The target is a bacterial SCP2 domain-containing protein.

Target sequence: MSVFKDTNNLYEILGGFWKELNGRPEFSNSLKEAGVQIKFEISDPSAIIWVGPDGVEFGEQGLKADVTMMLAGDVCHAFWMKDLSLPVALAKRKIKSKGNIAKIMKLLPVLKPAYELYPLYMKERGIC

Starting minibinder: SEAAAAEEVKSLTYDEVPEKYNLPLLILAAVEFQGGPLSPEDERVVRRAEVGARFYRRWLAENQ

Co-folded model of the target and the binder:
Amino acid sequence: MSVFKDTNNLYEILGGFWKELNGRPEFSNSLKEAGVQIKFEISDPSAIIWVGPDGVEFGEQGLKADVTMMLAGDVCHAFWMKDLSLPVALAKRKIKSKGNIAKIMKLLPVLKPAYELYPLYMKERGIC
Amino acid sequence: SEAAAAEEVKSLTYDEVPEKYNLPLLILAAVEFQGGPLSPEDERVVRRAEVGARFYRRWLAENQ
Repeated sequence: MSVFKDTNNLYEILGGFWKELNGRPEFSNSLKEAGVQIKFEISDPSAIIWVGPDGVEFGEQGLKADVTMMLAGDVCHAFWMKDLSLPVALAKRKIKSKGNIAKIMKLLPVLKPAYELYPLYMKERGIC
Repeated sequence: SEAAAAEEVKSLTYDEVPEKYNLPLLILAAVEFQGGPLSPEDERVVRRAEVGARFYRRWLAENQ
């Protein structure tokens, strides 16, 4: 059973999460300082989420990605819930990435607060 | 030292890394990001990634 019912449901949930997180000055400043534009290409349902120094955007935007992460919606949820081994998911290509690896390495510490907050956010909404 | 080596790796321009080494390096970074104890499957994946990282370090020494 898919966690996200359709593209609009995904945007409501994940978009809300990333916008709430980006409303925190310590996070938004860290993301701005990193200067990395991330594109999340999600399948099943099909969706695009952009996270970068200027905020969060959805769908086709004409933006340039420094890093693109490609994964199914349920894989995305499982990763952020800590229900998925990231090393194993990468090795099995359930999560694919492209772009400058130095920017990926620079980005990982910036994303740590999201990794800590996401399970709490989802629990509050009863989506676990 | 290993700490100095870790800092040196962070300072390298990864846009010059041959693509075949990207995945091993990313897997090792993912282990640090994830934290916590490693399952047996994690350990097997990490061991393979460490082999790839050793090949990258050898490639780097040969292509300075």

Every structure and binding verdict here comes from computation, not from experimental measurement.

Problem: In the starting binder, Leu23 touches the target's Leu90, Ala30 rests on its Leu86 and Pro87, and Gln34 and Asp42 hydrogen-bond to its Leu86 backbone and Ser85, respectively. How does predicted affinity change with L23A, A30I, Q34R and D42N?

Solution: It falls sharply, and the starting design remains the current lead. The model cannot place the binder reliably, so there are no new contacts to interpret.

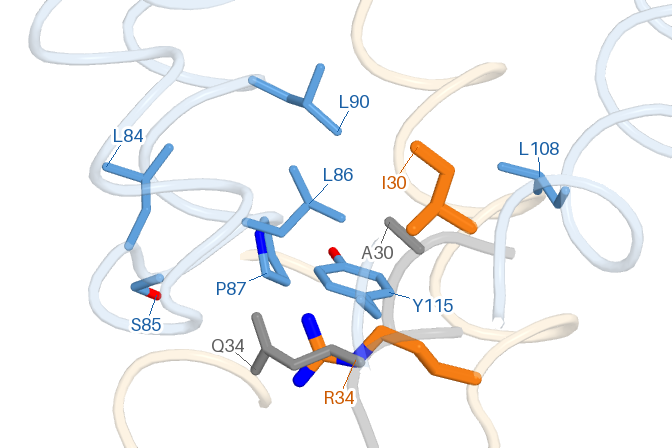
A30I and Q34R near the target's Leu86 and Pro87, with old side chains gray, new ones orange and target residues blue. Dashes in these pictures mark polar contacts in a single prediction; only those that persist from model to model count as bonds in the text.

Problem: Binder Asn22 touches the target's Ile101, and Val45 its Pro87, Val88 and Ala91. Binder Phe33 sits among the target's Phe79, Leu108, Leu111, Lys112 and Tyr115. Are N22D, F33W and V45T a predicted upgrade?

Solution: No, they're a downgrade. Trp33 trades the target's Leu111 for Leu86 and hydrogen-bonds to its Leu108 backbone, while Thr45 keeps only Pro87. Asp22 still touches Ile101, and a charge against that greasy side chain may be costly.

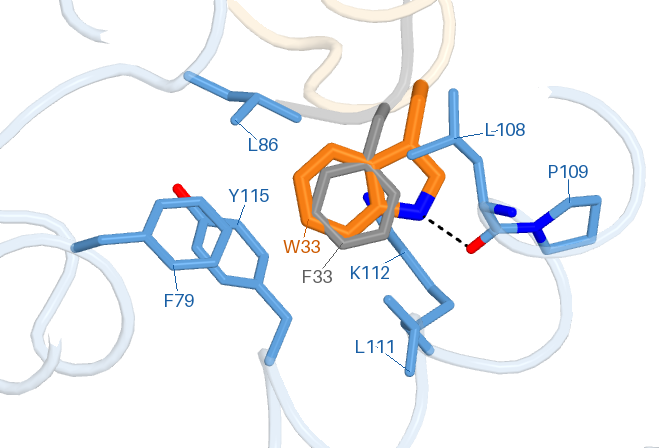
F33W among the target's Phe79, Leu108 and Tyr115.

Problem: Binder Ile27 lies against the target's Pro87, Leu90 and Ala91, Ala30 against its Leu86 and Pro87, and Asp42 bonds to its Ser85. Do I27A, A30L and D42R compromise predicted recognition?

Solution: Yes, severely, and no dependable binding arrangement emerges. Both trials that enlarge binder Ala30 have ended this way, hinting at a tight space, though both also mutate Asp42.

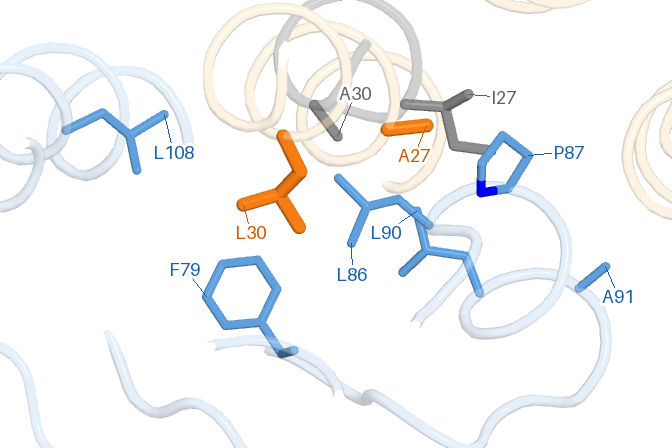
A30L and I27A beside the target's Leu86, Pro87 and Leu90.

Problem: Binder Tyr14 touches the target's Ile101 and Ala102, Asp15 grazes its Asn100, and Phe33 fills the pocket by its Phe79. What do Y14R, D15E and F33I do to predicted affinity?

Solution: It falls. Binder Arg14 and Glu15 make no lasting contact, and Ile33 loses the target's Phe79 and Lys112. A short, branched side chain probably cannot cover what the ring did.

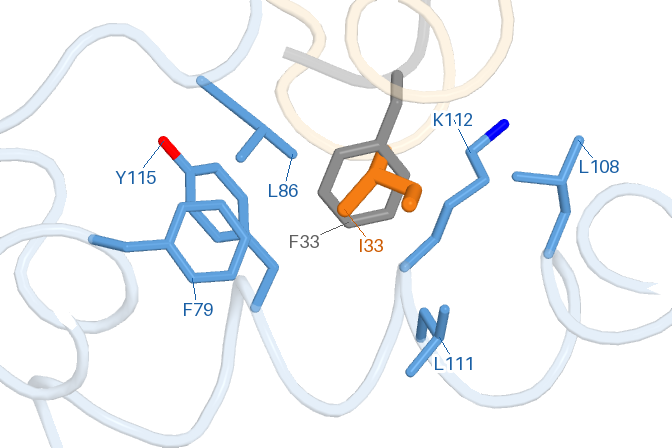
F33I among the target's Phe79, Leu108 and Lys112.

Problem: Binder Pro24 has no stable contact, Asp42 bonds to the target's Ser85, and Val45 touches its Pro87, Val88 and Ala91. Do P24N, D42E and V45T upgrade predicted binding?

Solution: Yes, and all three carry forward in the current lead. The longer Glu42 keeps the hydrogen bond and also leans on the target's Ser85, possibly a more comfortable reach. Thr45 retains the target's Pro87 and Val88, while Asn24 stays out of contact. Elsewhere, binder Leu26 gains the target's Ile104 and Phe33 gains Leu86, though Ile27 loses Leu90. No single mutation can claim the credit.

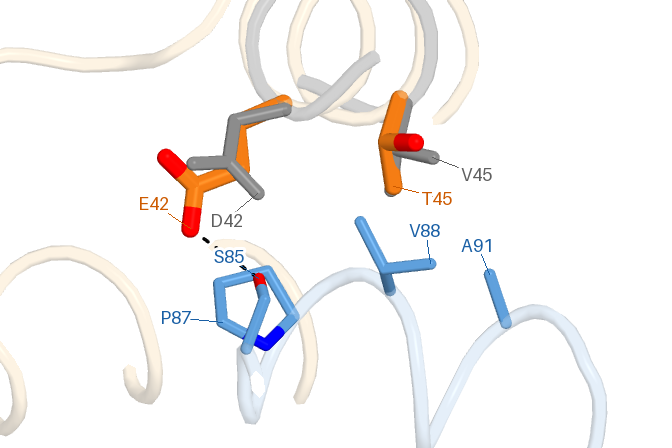
V45T and D42E beside the target's Ser85, Pro87 and Val88.

Problem: Binder Leu26 touches the target's Leu90 and Ile104, while Gln34 and Glu42 bond to its Leu86 backbone and Ser85. Is modelled recognition compromised by L26Y, Q34S and E42H?

Solution: Yes, it suffers. Tyr26 leaves the target's Leu90 and bonds to its Gly99 backbone, and His42 keeps the Ser85 bond. Ser34 loses the Leu86 bond, probably because it is too short to reach.

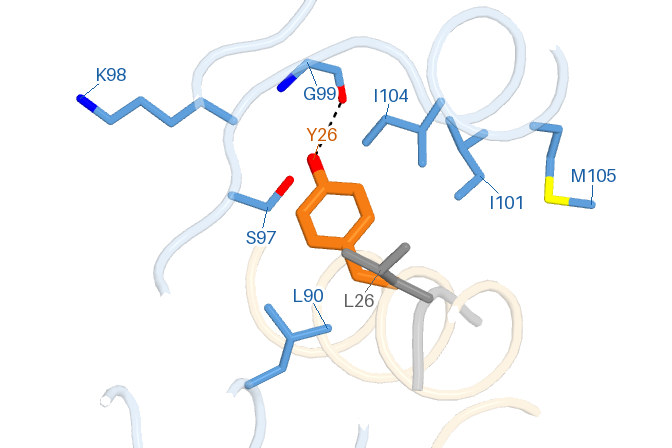
L26Y near the target's Leu90, Gly99 and Ile104.

Problem: Binder Asn22 touches the target's Ile101, Leu23 its Leu90, and Ile27 its Pro87 and Ala91. Where does predicted affinity go with N22I, L23E and I27Y?

Solution: Steeply down. Ile22 holds on to the target's Ile101, but Glu23 disengages and Tyr27 keeps only Pro87. This nonpolar stretch of target helix likely suits neither a charge nor a bulky ring.

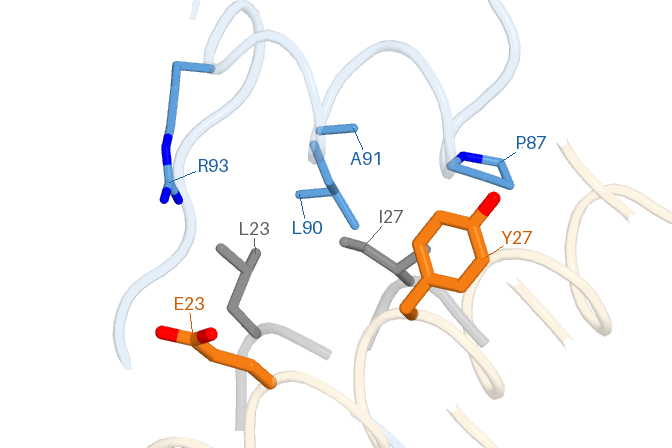
I27Y and L23E near the target's Pro87, Leu90 and Ala91.

Problem: Binder Ile27 and Val31 both touch the target's Pro87, and Phe33 spans the pocket from its Phe79 to Tyr115. Are I27L, V31A and F33I predicted to beat the current lead?

Solution: No, they're a large downgrade. Leu27 adds the target's Leu90, but Ala31 only brushes Pro87 and Ile33 retains just Leu108. The underfilled pocket is again a likely cause.

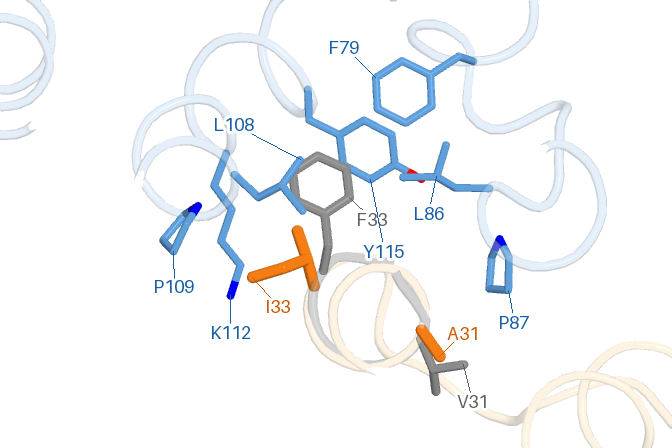
F33I and V31A near the target's Phe79, Pro87 and Leu108.

Problem: Binder Ala5, Glu32 and Arg48 have no steady target contacts, while Phe33 occupies the pocket lined by the target's Phe79 and Leu108. Do A5L, E32R, F33W and R48D hurt predicted recognition?

Solution: No, it improves, and all four join the current lead. Trp33 gives up the target's Leu111 but hydrogen-bonds to its Leu108 backbone, using a ring NH that phenylalanine lacks. The other three remain out of contact. That bond plausibly helps, but F33W also appeared in the losing second trial, so its companions or the changed background matter too.

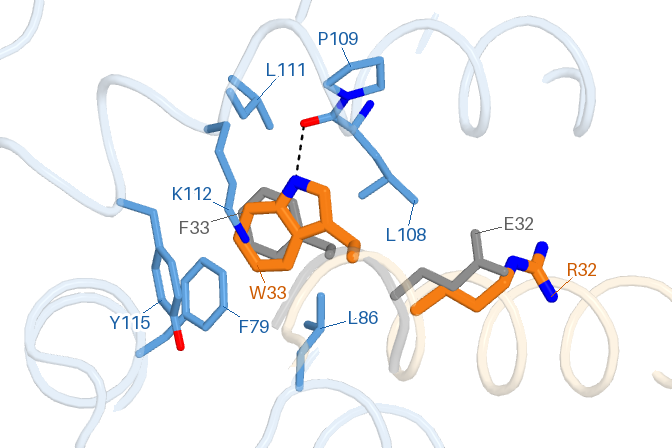
F33W and E32R near the target's Phe79, Leu108 and Lys112.

Problem: Binder Leu26 touches the target's Leu90 and Ile104, Ala29 its Met105, Gln34 its Leu86 backbone and Glu42 its Ser85. How does predicted affinity respond to L26Q, A29P, Q34Y and E42A?

Solution: It drops sharply. Gln26 swaps nonpolar packing for a bond to the target's Ser97 backbone, and Ala42 loses the Ser85 bond, although Tyr34 still bonds to Leu86. Pro29 keeps the target's Met105 but may strain the binder's helix, since proline has no backbone NH.

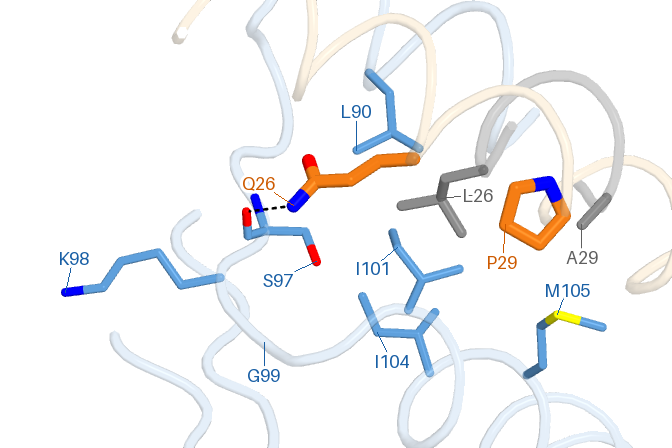
L26Q and A29P near the target's Leu90, Ser97 and Met105.

Problem: Binder Ser1, Ser39 and Ala61 make no steady contact with the target. Are S1N, S39T and A61K an upgrade in predicted binding?

Solution: No, they're a sideways move, and the current lead stands. The replacements stay out of contact too, which fits the neutral result.

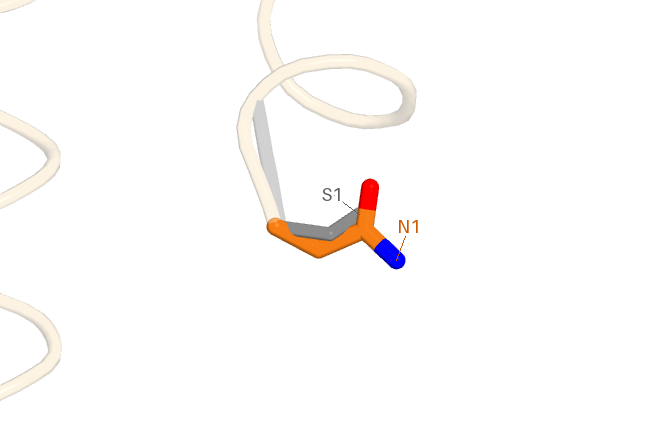
S1N, with no target residue close enough to show.

Problem: Binder Leu26 rests on the target's Leu90 and Ile104, Ala30 on its Leu86 and Pro87, and Glu42 bonds to its Ser85. Do L26K, A30L and E42Q compromise computed recognition?

Solution: Yes, badly. Lys26 leaves the target's Leu90 and bonds to Ser97 and Gly99, while Gln42 preserves the Ser85 bond. Leu30 reaches the target's Leu90 and Leu108 but loses Pro87, and binder Trp33 loses Leu86. The extra bulk may crowd the helix out of position.

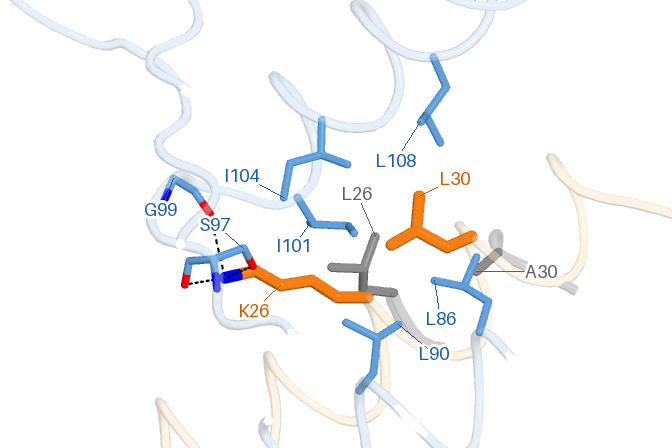
L26K and A30L near the target's Leu86, Ser97 and Gly99.

Problem: Binder Trp33 fills the pocket and bonds to the target's Leu108 backbone, while Gln34 and Glu42 bond to its Leu86 backbone and Ser85. What happens to predicted affinity with W33M, Q34M and E42L?

Solution: It falls a long way. Met33 touches only the target's Leu108, and Met34 and Leu42 settle against Pro87. These nonpolar side chains cannot replace the lost hydrogen bonds, which probably compounds the reduced pocket packing.

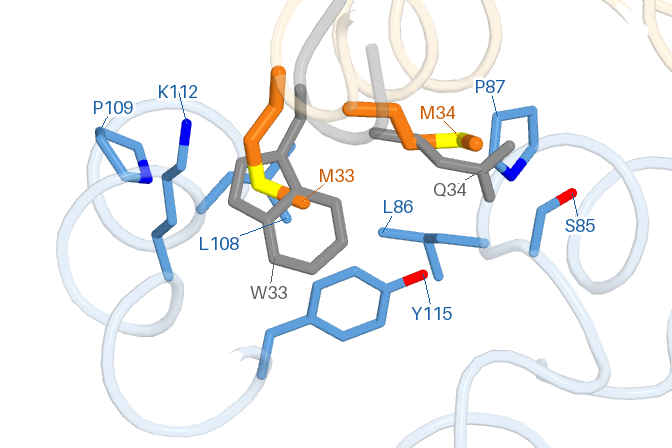
W33M and Q34M near the target's Leu86, Pro87 and Leu108.

Problem: Binder Ala29 touches the target's Met105, Trp33 its Phe79 pocket and Glu42 its Ser85. Do A29S, W33N and E42D improve on the current lead's predicted binding?

Solution: No, they're far worse. Ser29 keeps the target's Met105 and Asp42 the Ser85 bond, but binder Gln34 loses its Leu86 bond. Asn33 still bonds to the target's Leu108 backbone yet abandons Phe79 and Tyr115, suggesting that this bond cannot substitute for the ring's packing.

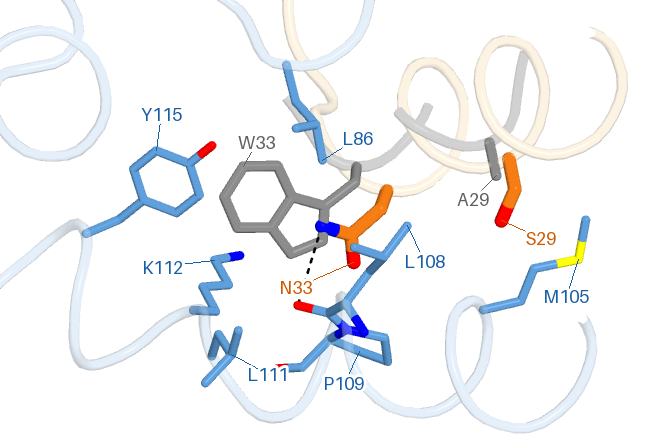
W33N and A29S near the target's Met105, Leu108 and Tyr115.

Problem: Binder Ser1, Pro18 and Ala61 all lack steady target contacts. Is predicted recognition compromised by S1N, P18E and A61K?

Solution: No, it improves, and all three enter the current lead. None of the new residues engages the target, so contacts don't explain the gain. S1N and A61K were neutral alongside S39T, which points tentatively to P18E, perhaps because removing a proline steadies the binder's helix.

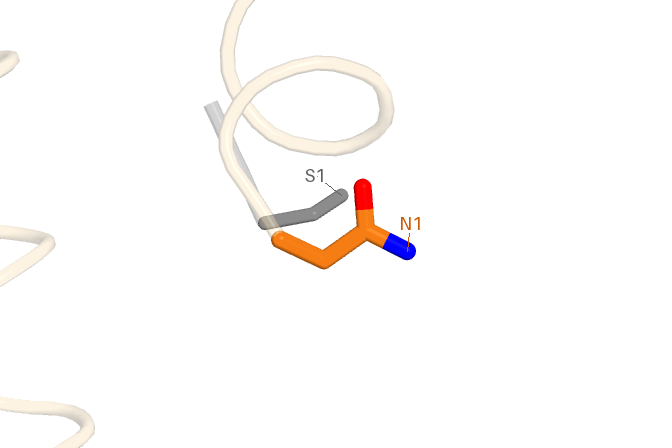
S1N, with no target residue within drawing range.

Problem: Binder Ile27 touches the target's Pro87 and Ala91, Ala30 its Leu86 and Pro87, and Gln34 its Leu86 backbone. How do I27L, A30Y and Q34H shift predicted affinity?

Solution: Sharply downward. Tyr30 reaches the target's Phe79, His34 bonds to Tyr115 instead of Leu86, and Leu27 loses Ala91. Binder Leu23 and Leu26 both lose the target's Leu90, as though the tyrosine were wedging the helix away.

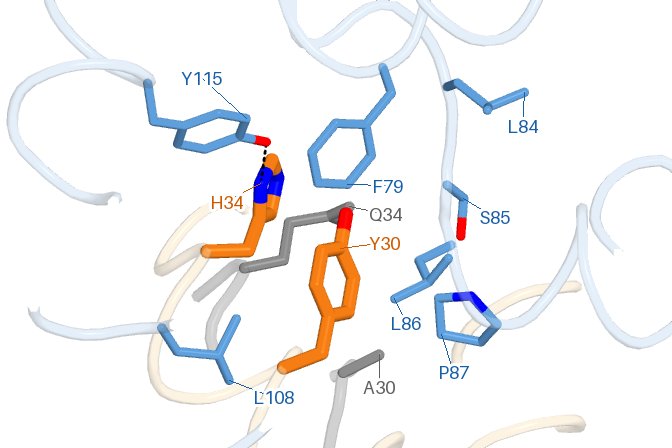
A30Y and Q34H near the target's Phe79, Leu86 and Tyr115.

Problem: Binder Ala29 meets the target's Met105, while Trp33 and Glu42 bond to its Leu108 backbone and Ser85. Are A29I, W33F and E42Y a predicted step up?

Solution: No, a step down. Ile29 adds the target's Ile101, but Phe33 loses Leu86 and the Leu108 bond, and Tyr42 trades the Ser85 bond for contact with Pro87. The added packing apparently cannot repay those losses.

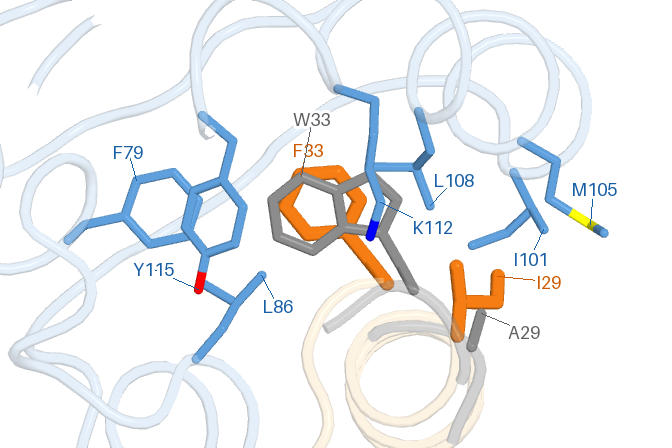
W33F and A29I near the target's Ile101, Met105 and Leu108.

Problem: Binder Leu26 lies on the target's Leu90 and Ile104, with Gln34 and Glu42 bonded to its Leu86 backbone and Ser85. Do L26N, Q34N and E42R impair modelled recognition?

Solution: Yes, and the binder shifts position. Asn26 bonds to the target's Ser97 and the backbones of Gly99 and Ile101, but Asn34 and Arg42 lose their predecessors' bonds. New polar contacts again seem a poor exchange for the leucine's packing and the original anchors.

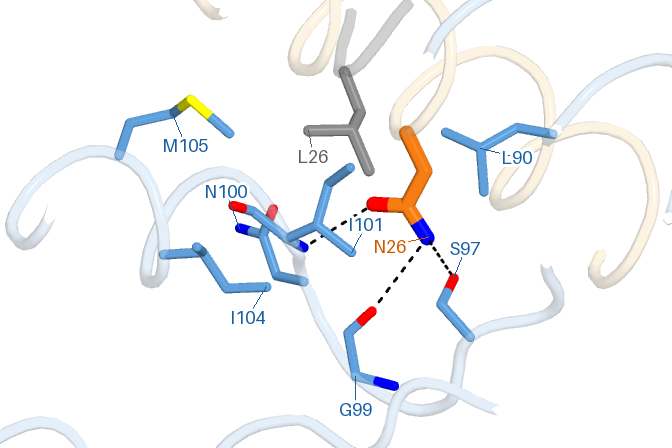
L26N near the target's Ser97, Gly99 and Ile101.

The best design overall is the current lead, which carries S1N, A5L, P18E, P24N, E32R, F33W, D42E, V45T, R48D and A61K. It is predicted to bind far better than the start, with a confidently modelled interface.

Final sequence: NEAALAEEVKSLTYDEVEEKYNLNLLILAAVRWQGGPLSPEEERTVRDAEVGARFYRRWLKENQ

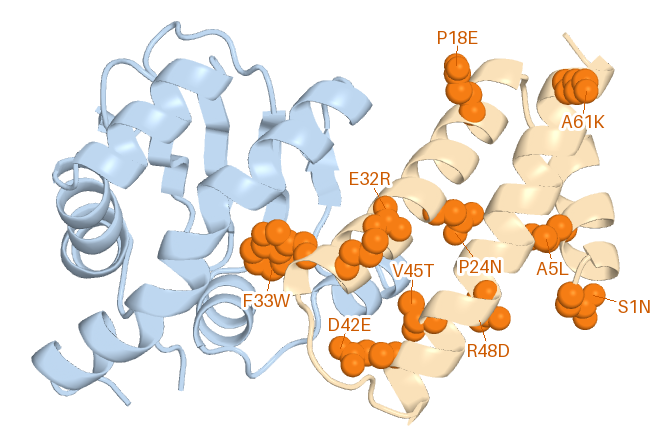
The final complex, with the target pale blue, the binder pale orange and side chains that differ from the start as orange spheres.

So what does this target want? Mutations were always tested in groups, so each preference is an inference. The predictions favor a large aromatic at binder position 33, with tryptophan packing among the target's Phe79, Leu86, Leu108, Lys112 and Tyr115 and bonding to its Leu108 backbone. Along the same binder helix, they favor aliphatic Leu23, Leu26, Ile27 and Val31 over the target's patch of Pro87, Leu90, Ala91 and Ile104. Small alanines suit binder positions 29 and 30, and Asn22 rests on the target's Ile101.

Polar anchors complete the modelled interface. Binder Gln34 bonds to the target's Leu86 backbone, Glu42 bonds to its Ser85, and Glu41 forms a salt bridge with its Lys92, while Thr45 covers its Pro87 and Val88. The predictions argue against enlarging binder Ala30, putting a nonaromatic residue at 33, replacing Leu23 or Leu26 with polar side chains, and giving up the hydrogen bonds at 34 and 42.